Mutating a minibinder against the putative ribosomal N-acetyltransferase YdaF

Target, YdaF: MTIKIDSNIELRLLKLSDSADIFNTINNQREYLGKWLPFVSFTQEIKDTEKFVNSIINAPQEKLEHTFTIRKQNQFIGLIGLKNTNKTTKITEIGYWLSEKFQKQGIMSKSVEKLCNFAFEEQGFYKIEIKCAVKNRASSNIPKKLGFELERIEHNGELLSGNIYTDLEVYSKLKSDF

Starting binder: MDEEEYRRISEALQRAYFALKRAYKNGEITKEQAKRNAEELHEIAKELEERYGISLKYLLFYLDMFIKSLSQ

Here is the predicted structure of the unmutated complex.
């Protein structure tokens, strides 16, 4: 399955064969990605990435949890996906990260917007959340640009590298406002 | 418990996880020993989450994956 973002960029459904691209990107950018992404320190060899990818691919279909590679002209540049779904309330969360070289080009904003459309129009969710560490402005700029509202703060919501807790800003958007 | 104590405990649990993986990979412990130790570490991490209201979700995720790999 593929979601076109523009003429050069697309989202491709995650496959086990993507594990090498994901691992190599993390391994080459540990300091950059590890600042806000706690899983980086746990990603020590390609098998760690394969286990992560397998856990997503083999997840029960009723969870409606889709993860995509972000591809620029076939090059892997990041991940985006639906996670932490609640089928009763029809709430999902969007998580994402992008390789440093491709920051500040509008790529992630466009990708999140398209994934919102997929989640609301094709998957039947009523509400989307994005959780950002309070000091991670690059991450929080995405939901702000897309008209998400800051709904709440989760105190000590995530343990970062260096074992420092951070609060999480929880941004949300309703289907009725899409 | 204060913030520095939580930090030290979190670091210790993470080190224990990586040491356990290394010991199993190097043949220093059996599959059964590795599974038992990983299950104990998982239980300790969950108790600390509950007692202190902290999140150890990535440690718990990777412990769970490791335990599952030892059950096959």
């Amino acid at each position: 399955m593929t979601i076109k973002i523009d003429s050069n960029i697309e989202l491709r459904l995650l496959k086990l064969s993507d594990s090498a691209d994901i691992f190599n990107t993390i391994n080459n950018q540990r300091e950059y990605l590890g600042k806000w992404l706690p899983f980086v320190s746990f990603t020590q060899e390609i098998k760690d990435t394969e286990k992560f990818v397998n856990s997503i691919i083999n997840a029960p279909q009723e969870k409606l949890e889709h993860t995509f590679t972000i591809r620029k002209q076939n090059q892997f540049i990041g991940l985006i996906g639906l996670k932490n779904t609640n089928k009763t309330t029809k709430i999902t969360e969007i998580g994402y990260w992008l390789s440093e070289k491709f920051q500040k080009q509008g790529i992630m904003s466009k990708s999140v917007e398209k994934l919102c459309n997929f989640a609301f129009e094709e998957q039947g969710f009523y509400k989307i959340e994005i959780k950002c560490a309070v000091k991670n402005r690059a991450s929080s700029n995405i939901p702000k640009k897309l008209g998400f509202e800051l709904e709440r703060i989760e105190h000590n919501g995530e343990l970062l590298s260096g074992n420092i807790y951070t609060d999480l800003e929880v941004y949300s958007k309703l289907k009725s406002d899409f | 418990m204060d913030e520095e104590e939580y930090r030290r405990i979190s670091e210790a649990l993470q080190r224990a996880y990586f040491a356990l993986k290394r010991a199993y990979k190097n043949g220093e412990i059996t599959k059964e020993q590795a599974k038992r130790n990983a299950e104990e570490l998982h239980e300790i991490a969950k108790e600390l989450e509950e007692r202190y209201g902290i999140s150890l979700k990535y440690l718990l995720f990777y412990l769970d994956m490791f335990i599952k790999s030892l059950s096959q």

The structures and binding effects described here may be plausible, but all were computed rather than measured.

1. Introducing Lys21Arg into the starting binder increased its predicted affinity for the target. In helix 1, Lys21 had formed a salt bridge with target Asp48, whereas arginine reached both Asp48 and Glu45, probably because its broad guanidinium group can span neighbouring carboxylates. Binder Tyr62 also settled against target Asp48 and hydrogen-bonded to its backbone. This variant became the current lead.

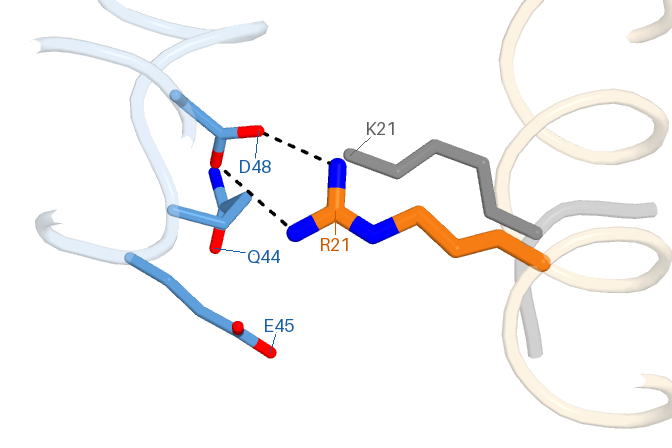
Lys21Arg, with the old side chain in gray, the new one in orange, and target Gln44, Glu45 and Asp48 in blue. In every panel, a dashed line is a polar contact in that particular model; only those that persist from model to model count as bonds in the text.

2. With Gln14Trp in place, the binder was predicted to fall far short of the current lead. The helix 1 glutamine had hydrogen-bonded to target Ser41 and rested against Phe42. The variant could not be placed reliably on the target, so it is only an inference that the indole was too bulky for this spot.

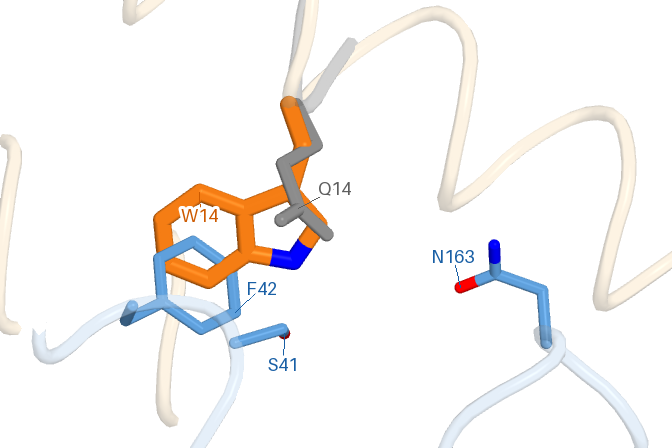
Gln14Trp laid onto the earlier design's pose, near target Ser41, Phe42 and Asn163.

3. The Tyr6Lys and Lys25Arg variant was built from the current lead, and it was modelled as much the weaker binder. In helix 1, Lys6 lay against target Tyr165, which the tyrosine had only grazed, and Arg25 kept the salt bridge to target Glu45. Binder Tyr62 lost its hydrogen bond to the target Asp48 backbone, but these changes hardly explain so large a drop.

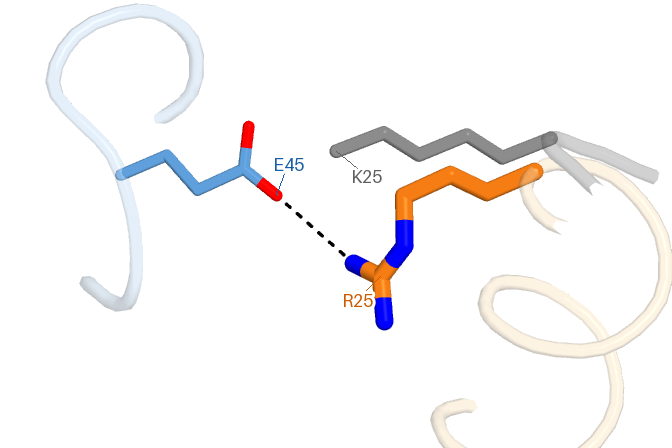
Lys25Arg beside target Glu45.

4. Here Glu11Asp and Tyr58His together sharply lowered predicted binding. Glu11 in helix 1 had leaned on target Asn163, while Tyr58 in helix 3 had covered target Pro38, Phe39 and Phe42. No dependable bound arrangement emerged for the variant. A smaller, more polar histidine may suit that hydrophobic patch poorly, though the aspartate could also have contributed.

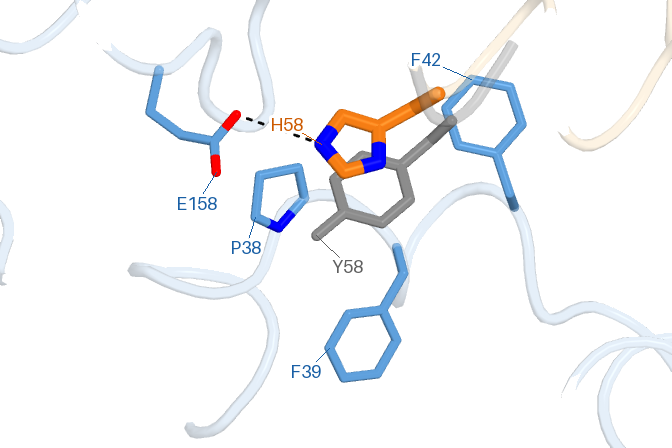
Tyr58His with target Pro38, Phe39, Phe42 and Glu158.

5. The affinity of the Tyr6His and Leu59His variant was estimated to be lower than that of the current lead. His6 contacted and hydrogen-bonded to target Tyr165, and His59 in helix 3 stayed against target Phe42, as leucine had. Binder Tyr58 gained a hydrogen bond to target Glu158, while binder Tyr62 traded target Asp48 for Phe39. Placing a polar ring against Phe42 may have cost more than the new hydrogen bonds returned.

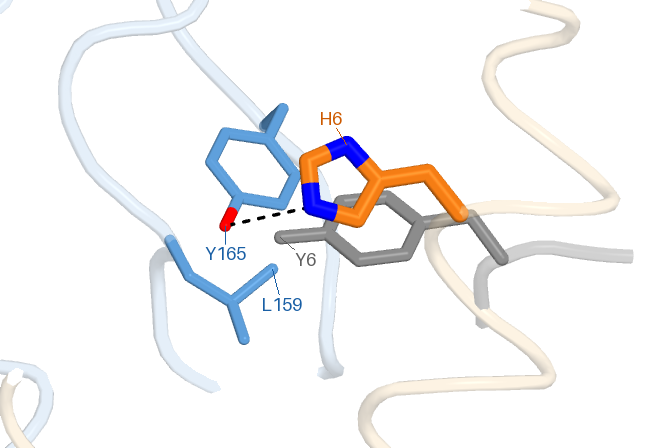
Tyr6His near target Leu159 and Tyr165.

6. Introducing Arg7Glu and Gln14Ile into helix 1 increased the computed affinity. Arg7 had touched only target Asn163, whereas Glu7 lay along Asn163, Ile164 and Tyr165 and hydrogen-bonded to the Tyr165 backbone. Ile14 gave up the hydrogen bond to target Ser41 but remained against Phe42. Binder Tyr6 gained a hydrogen bond to target Asn156, and binder Tyr62 lost its bond to the target Asp48 backbone. A carboxylate suits an exposed strand NH and isoleucine suits an aromatic face, so either mutation could have helped. Both were carried forward.

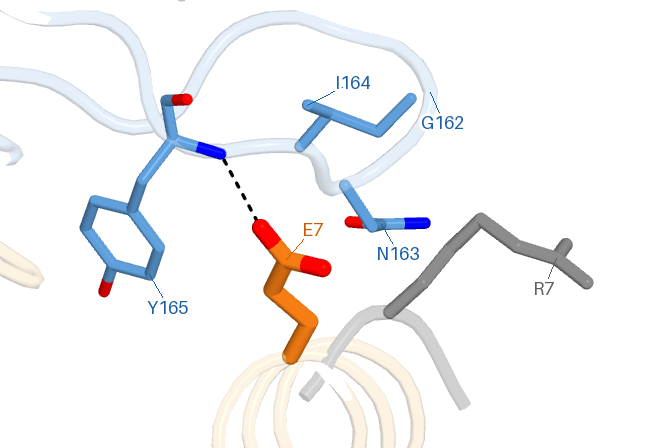
Arg7Glu alongside target Gly162, Asn163, Ile164 and Tyr165.

7. With Glu3Leu and Ser55Pro in place, the binder was predicted to outperform the current lead. In helix 1, Leu3 exchanged a hydrogen bond to target Asn156 for packing against Asn156 and Tyr165. In the loop before helix 3, Pro55 kept the backbone hydrogen bond to target Tyr165 and added contact with Gly157. Binder Tyr58 now touched and hydrogen-bonded to target Glu158, and binder Tyr62 moved from target Asp48 to Phe39. Binder Tyr6 lost its bond to target Asn156, and binder Phe61 left target Ser55. Extra nonpolar contact and a stiffer loop are both plausible causes, and the pair joined the current lead.

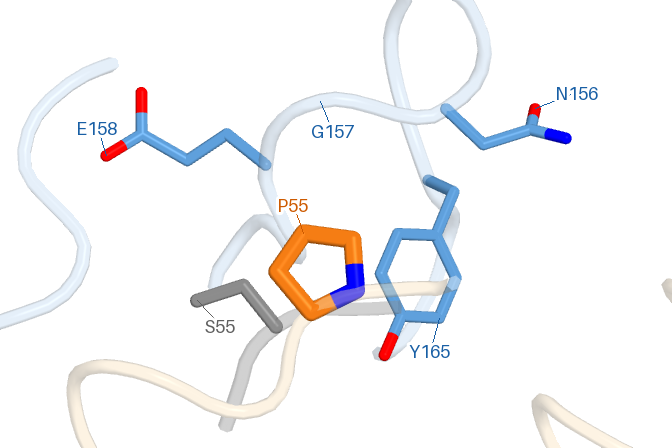
Binder Ser55Pro with target Asn156, Gly157, Glu158 and Tyr165.

8. The Ser10Ala variant was built from this new lead and was modelled as neither stronger nor weaker. The helix 1 serine had only brushed target Leu159 and Tyr165, and alanine brushed Leu159 alone. The hydroxyl apparently contributed little, and the mutation was not kept.

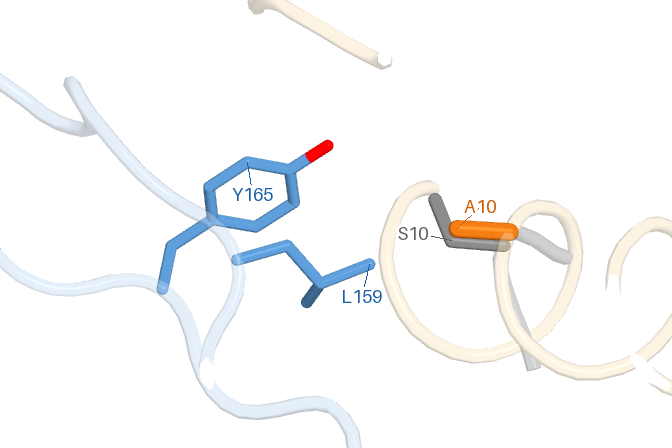
Ser10Ala near target Leu159 and Tyr165.

9. Here Tyr62Phe kept predicted binding about steady. Either ring in this helix 3 position sat against target Phe39 and Phe42, suggesting that the hydroxyl was dispensable. The hydrogen bond from binder Tyr58 to target Glu158 disappeared without evident cost. The current lead retained Tyr62.

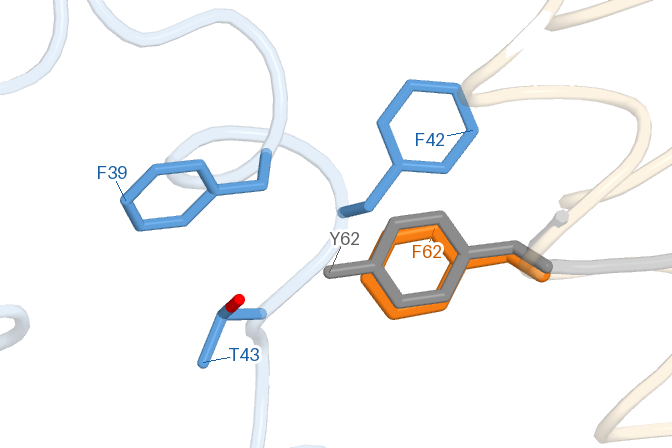
Tyr62Phe with target Phe39, Phe42 and Thr43.

10. The affinity of the Lys25Arg and Tyr62Phe variant was estimated to be close to that of the current lead. Phe62 again met target Phe39 and Phe42, but Arg25 only skimmed target Glu45, where lysine had made a salt bridge. Binder Tyr58 also parted from target Glu158. Neither polar link seemed essential, and neither mutation was adopted.

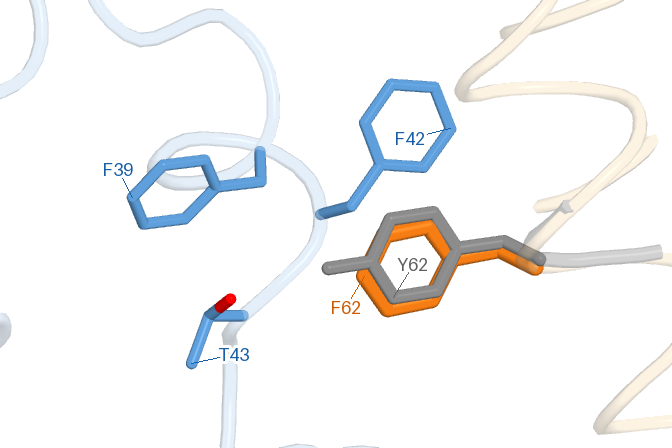
Tyr62Phe in the double mutant, beside target Phe39, Phe42 and Thr43.

11. Introducing Leu48Tyr and Met65Phe decreased the binder's predicted affinity. Binder position 48, in helix 2, made no lasting target contact with either side chain. Met65 in helix 3 had nestled against target Lys51 and Phe52, whereas Phe65 met target Lys51 and Ser55. Binder Tyr58 lost target Glu158, and binder Tyr62 lost target Phe39. New links from binder Ser10 to target Tyr165 and from binder Phe61 to target Ser55 evidently did not compensate.

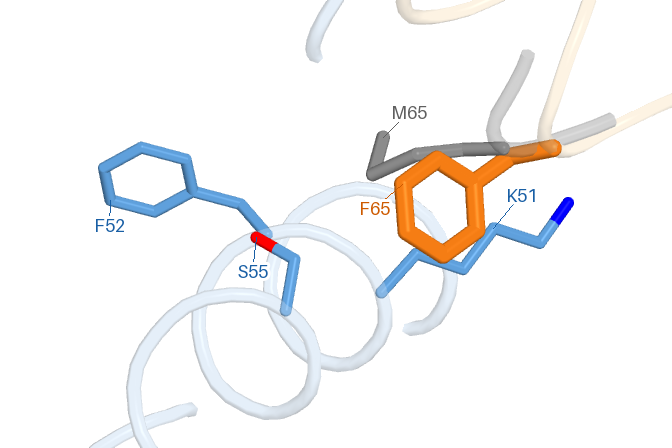
Met65Phe in the double mutant, with target Lys51, Phe52 and Ser55.

12. With Met65Phe alone in place, the binder was predicted to underperform the current lead. Phe65 kept target Lys51 but lost Phe52, and binder Tyr58 and Tyr62 shed the same contacts as in the previous trial. This mutation was therefore enough to cause a loss without Leu48Tyr. Flexible methionine probably fits this surface in a way that a rigid ring cannot.

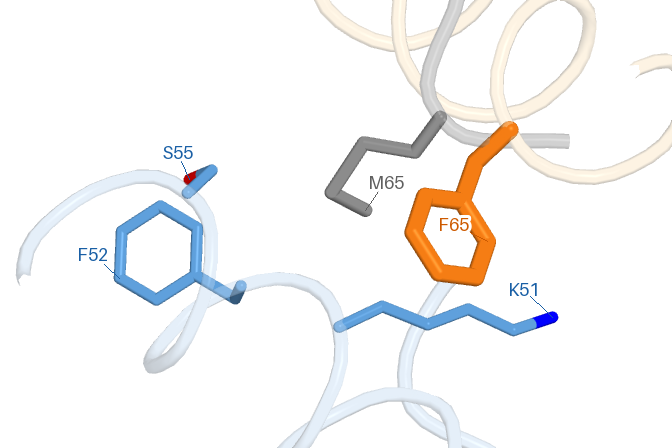
Met65Phe alone, with target Lys51, Phe52 and Ser55.

13. The Tyr6Asp and Ile54Leu variant, built from the current lead, was computed to be a far weaker binder. Tyr6 had rested on target Tyr165, which Asp6 scarcely reached, while Leu54 in the loop preserved isoleucine's contact with that ring. Binder Pro55 lost its backbone hydrogen bond to Tyr165, and binder Leu3 and Tyr58 lost packing against target Asn156 and Glu158, respectively. Binder Ser10 and Phe61 gained the same links as in trial 11. A short, charged aspartate may have loosened the cluster around Tyr165, although its effect was not isolated.

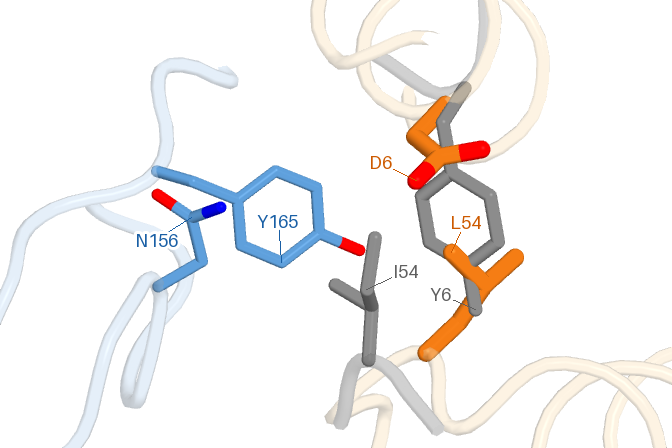
Ile54Leu and Tyr6Asp near target Asn156 and Tyr165.

14. Here Arg15Lys and Lys25Arg, both in helix 1, left modelled binding essentially level. Position 15 had no persistent target contact before or after, and Arg25 maintained the salt bridge to target Glu45. Both swaps conserved charge, which may explain the tolerance. The current lead stayed as it was.

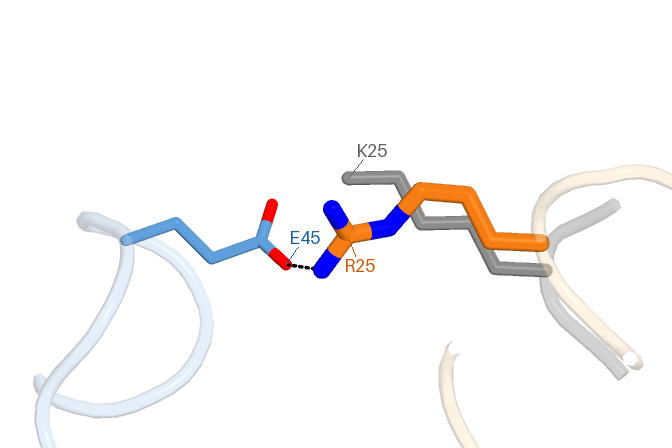
Lys25Arg shown with target Glu45.

15. The affinity of the Glu11Arg and Phe18Leu variant was estimated to be far below that of the current lead. Arg11 still leaned on target Asn163. Further along helix 1, Phe18 had pressed against target Phe42 and Gln44, but Leu18 made only glancing contact with Ser41 and Gln44. Binder Tyr58 and Tyr62 lost target Glu158 and Phe39, respectively, while binder Phe61 gained target Ser55. Losing the ring against Phe42 seems the likelier cause, though the charge reversal cannot be excluded.

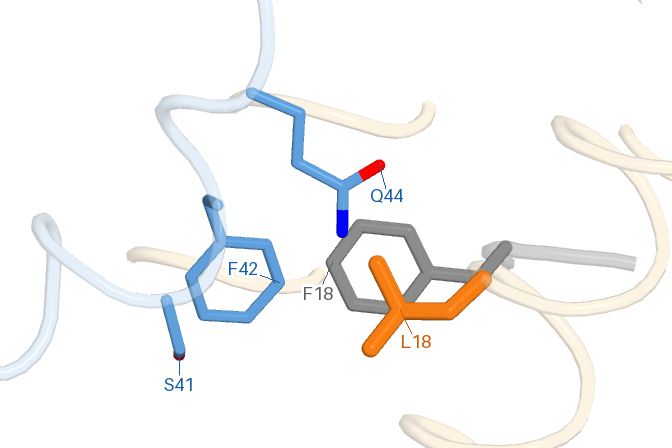
Phe18Leu with target Ser41, Phe42 and Gln44.

16. Introducing Glu11Phe and Phe61Val left predicted affinity roughly unchanged. Phe11 took over the contact with target Asn163, while Val61 in helix 3 no longer reached target Phe52, and binder Tyr58 let go of target Glu158. Either both positions were tolerant or a gain at one offset a loss at the other. The pair was not carried forward.

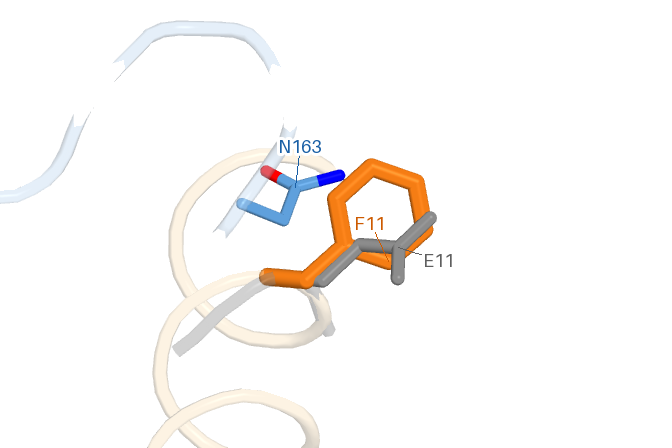
Glu11Phe beside target Asn163.

17. With Pro55Trp and Leu56Tyr in its loop, the binder was predicted to trail the current lead by a wide margin. Trp55 lost proline's contact with target Gly157 and its backbone hydrogen bond to Tyr165, merely grazing Leu159 and Tyr165. Tyr56 lost leucine's faint contact with those two residues. Binder Tyr58 left target Glu158, binder Tyr62 shifted from target Phe39 to Asp48, and binder Phe61 picked up target Ser55. Two large rings probably kept the loop from seating against the target's strands.

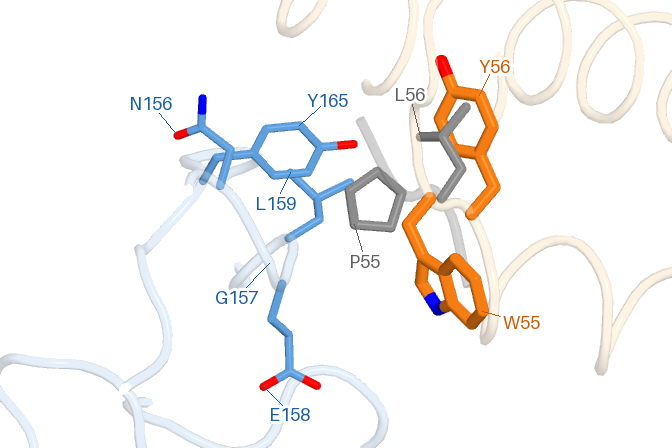
Pro55Trp and Leu56Tyr with target Asn156, Gly157, Glu158, Leu159 and Tyr165.

The best design overall came from trial 7. It carried Glu3Leu, Arg7Glu, Gln14Ile, Lys21Arg and Ser55Pro, and was predicted to bind far better than the starting binder, with a confidently modelled interface.

Final binder: MDLEEYERISEALIRAYFALRRAYKNGEITKEQAKRNAEELHEIAKELEERYGIPLKYLLFYLDMFIKSLSQ

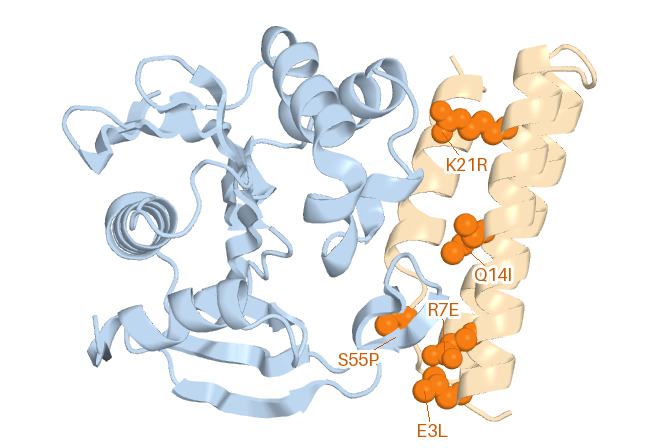
The final complex, with the target in pale blue, the binder in pale orange, and side chains that differ from the start as orange spheres.

The predictions favored a binder that covered two aromatic sites on YdaF. Target Phe42 and its neighbours Pro38 and Phe39 were enclosed by binder Ile14 and the rings of Tyr17, Phe18, Tyr58 and Tyr62, with phenylalanine serving about equally at 62. Target Tyr165 was surrounded by binder Leu3, Tyr6 and Ile54, with hydrogen bonds from Glu7 and the backbone of a compact Pro55. Beyond these sites, the models preferred arginine at binder position 21 to bridge target Glu45 and Asp48, and flexible methionine at 65 against target Lys51 and Phe52. Single mutations supported both preferences.

The predictions argued against tryptophan at binder position 14 and phenylalanine at 65. Less directly, paired mutations argued against bulky rings at 55 and 56, a smaller side chain at 18, and charged or more polar replacements at 6, 58 and 59. Conservative swaps at 10, 15 and 25 were tolerated, as was losing the hydrogen bond from binder Tyr58 to target Glu158. On the whole, the predictions favored preserving close packing around target Phe42 and Tyr165 over adding side-chain hydrogen bonds.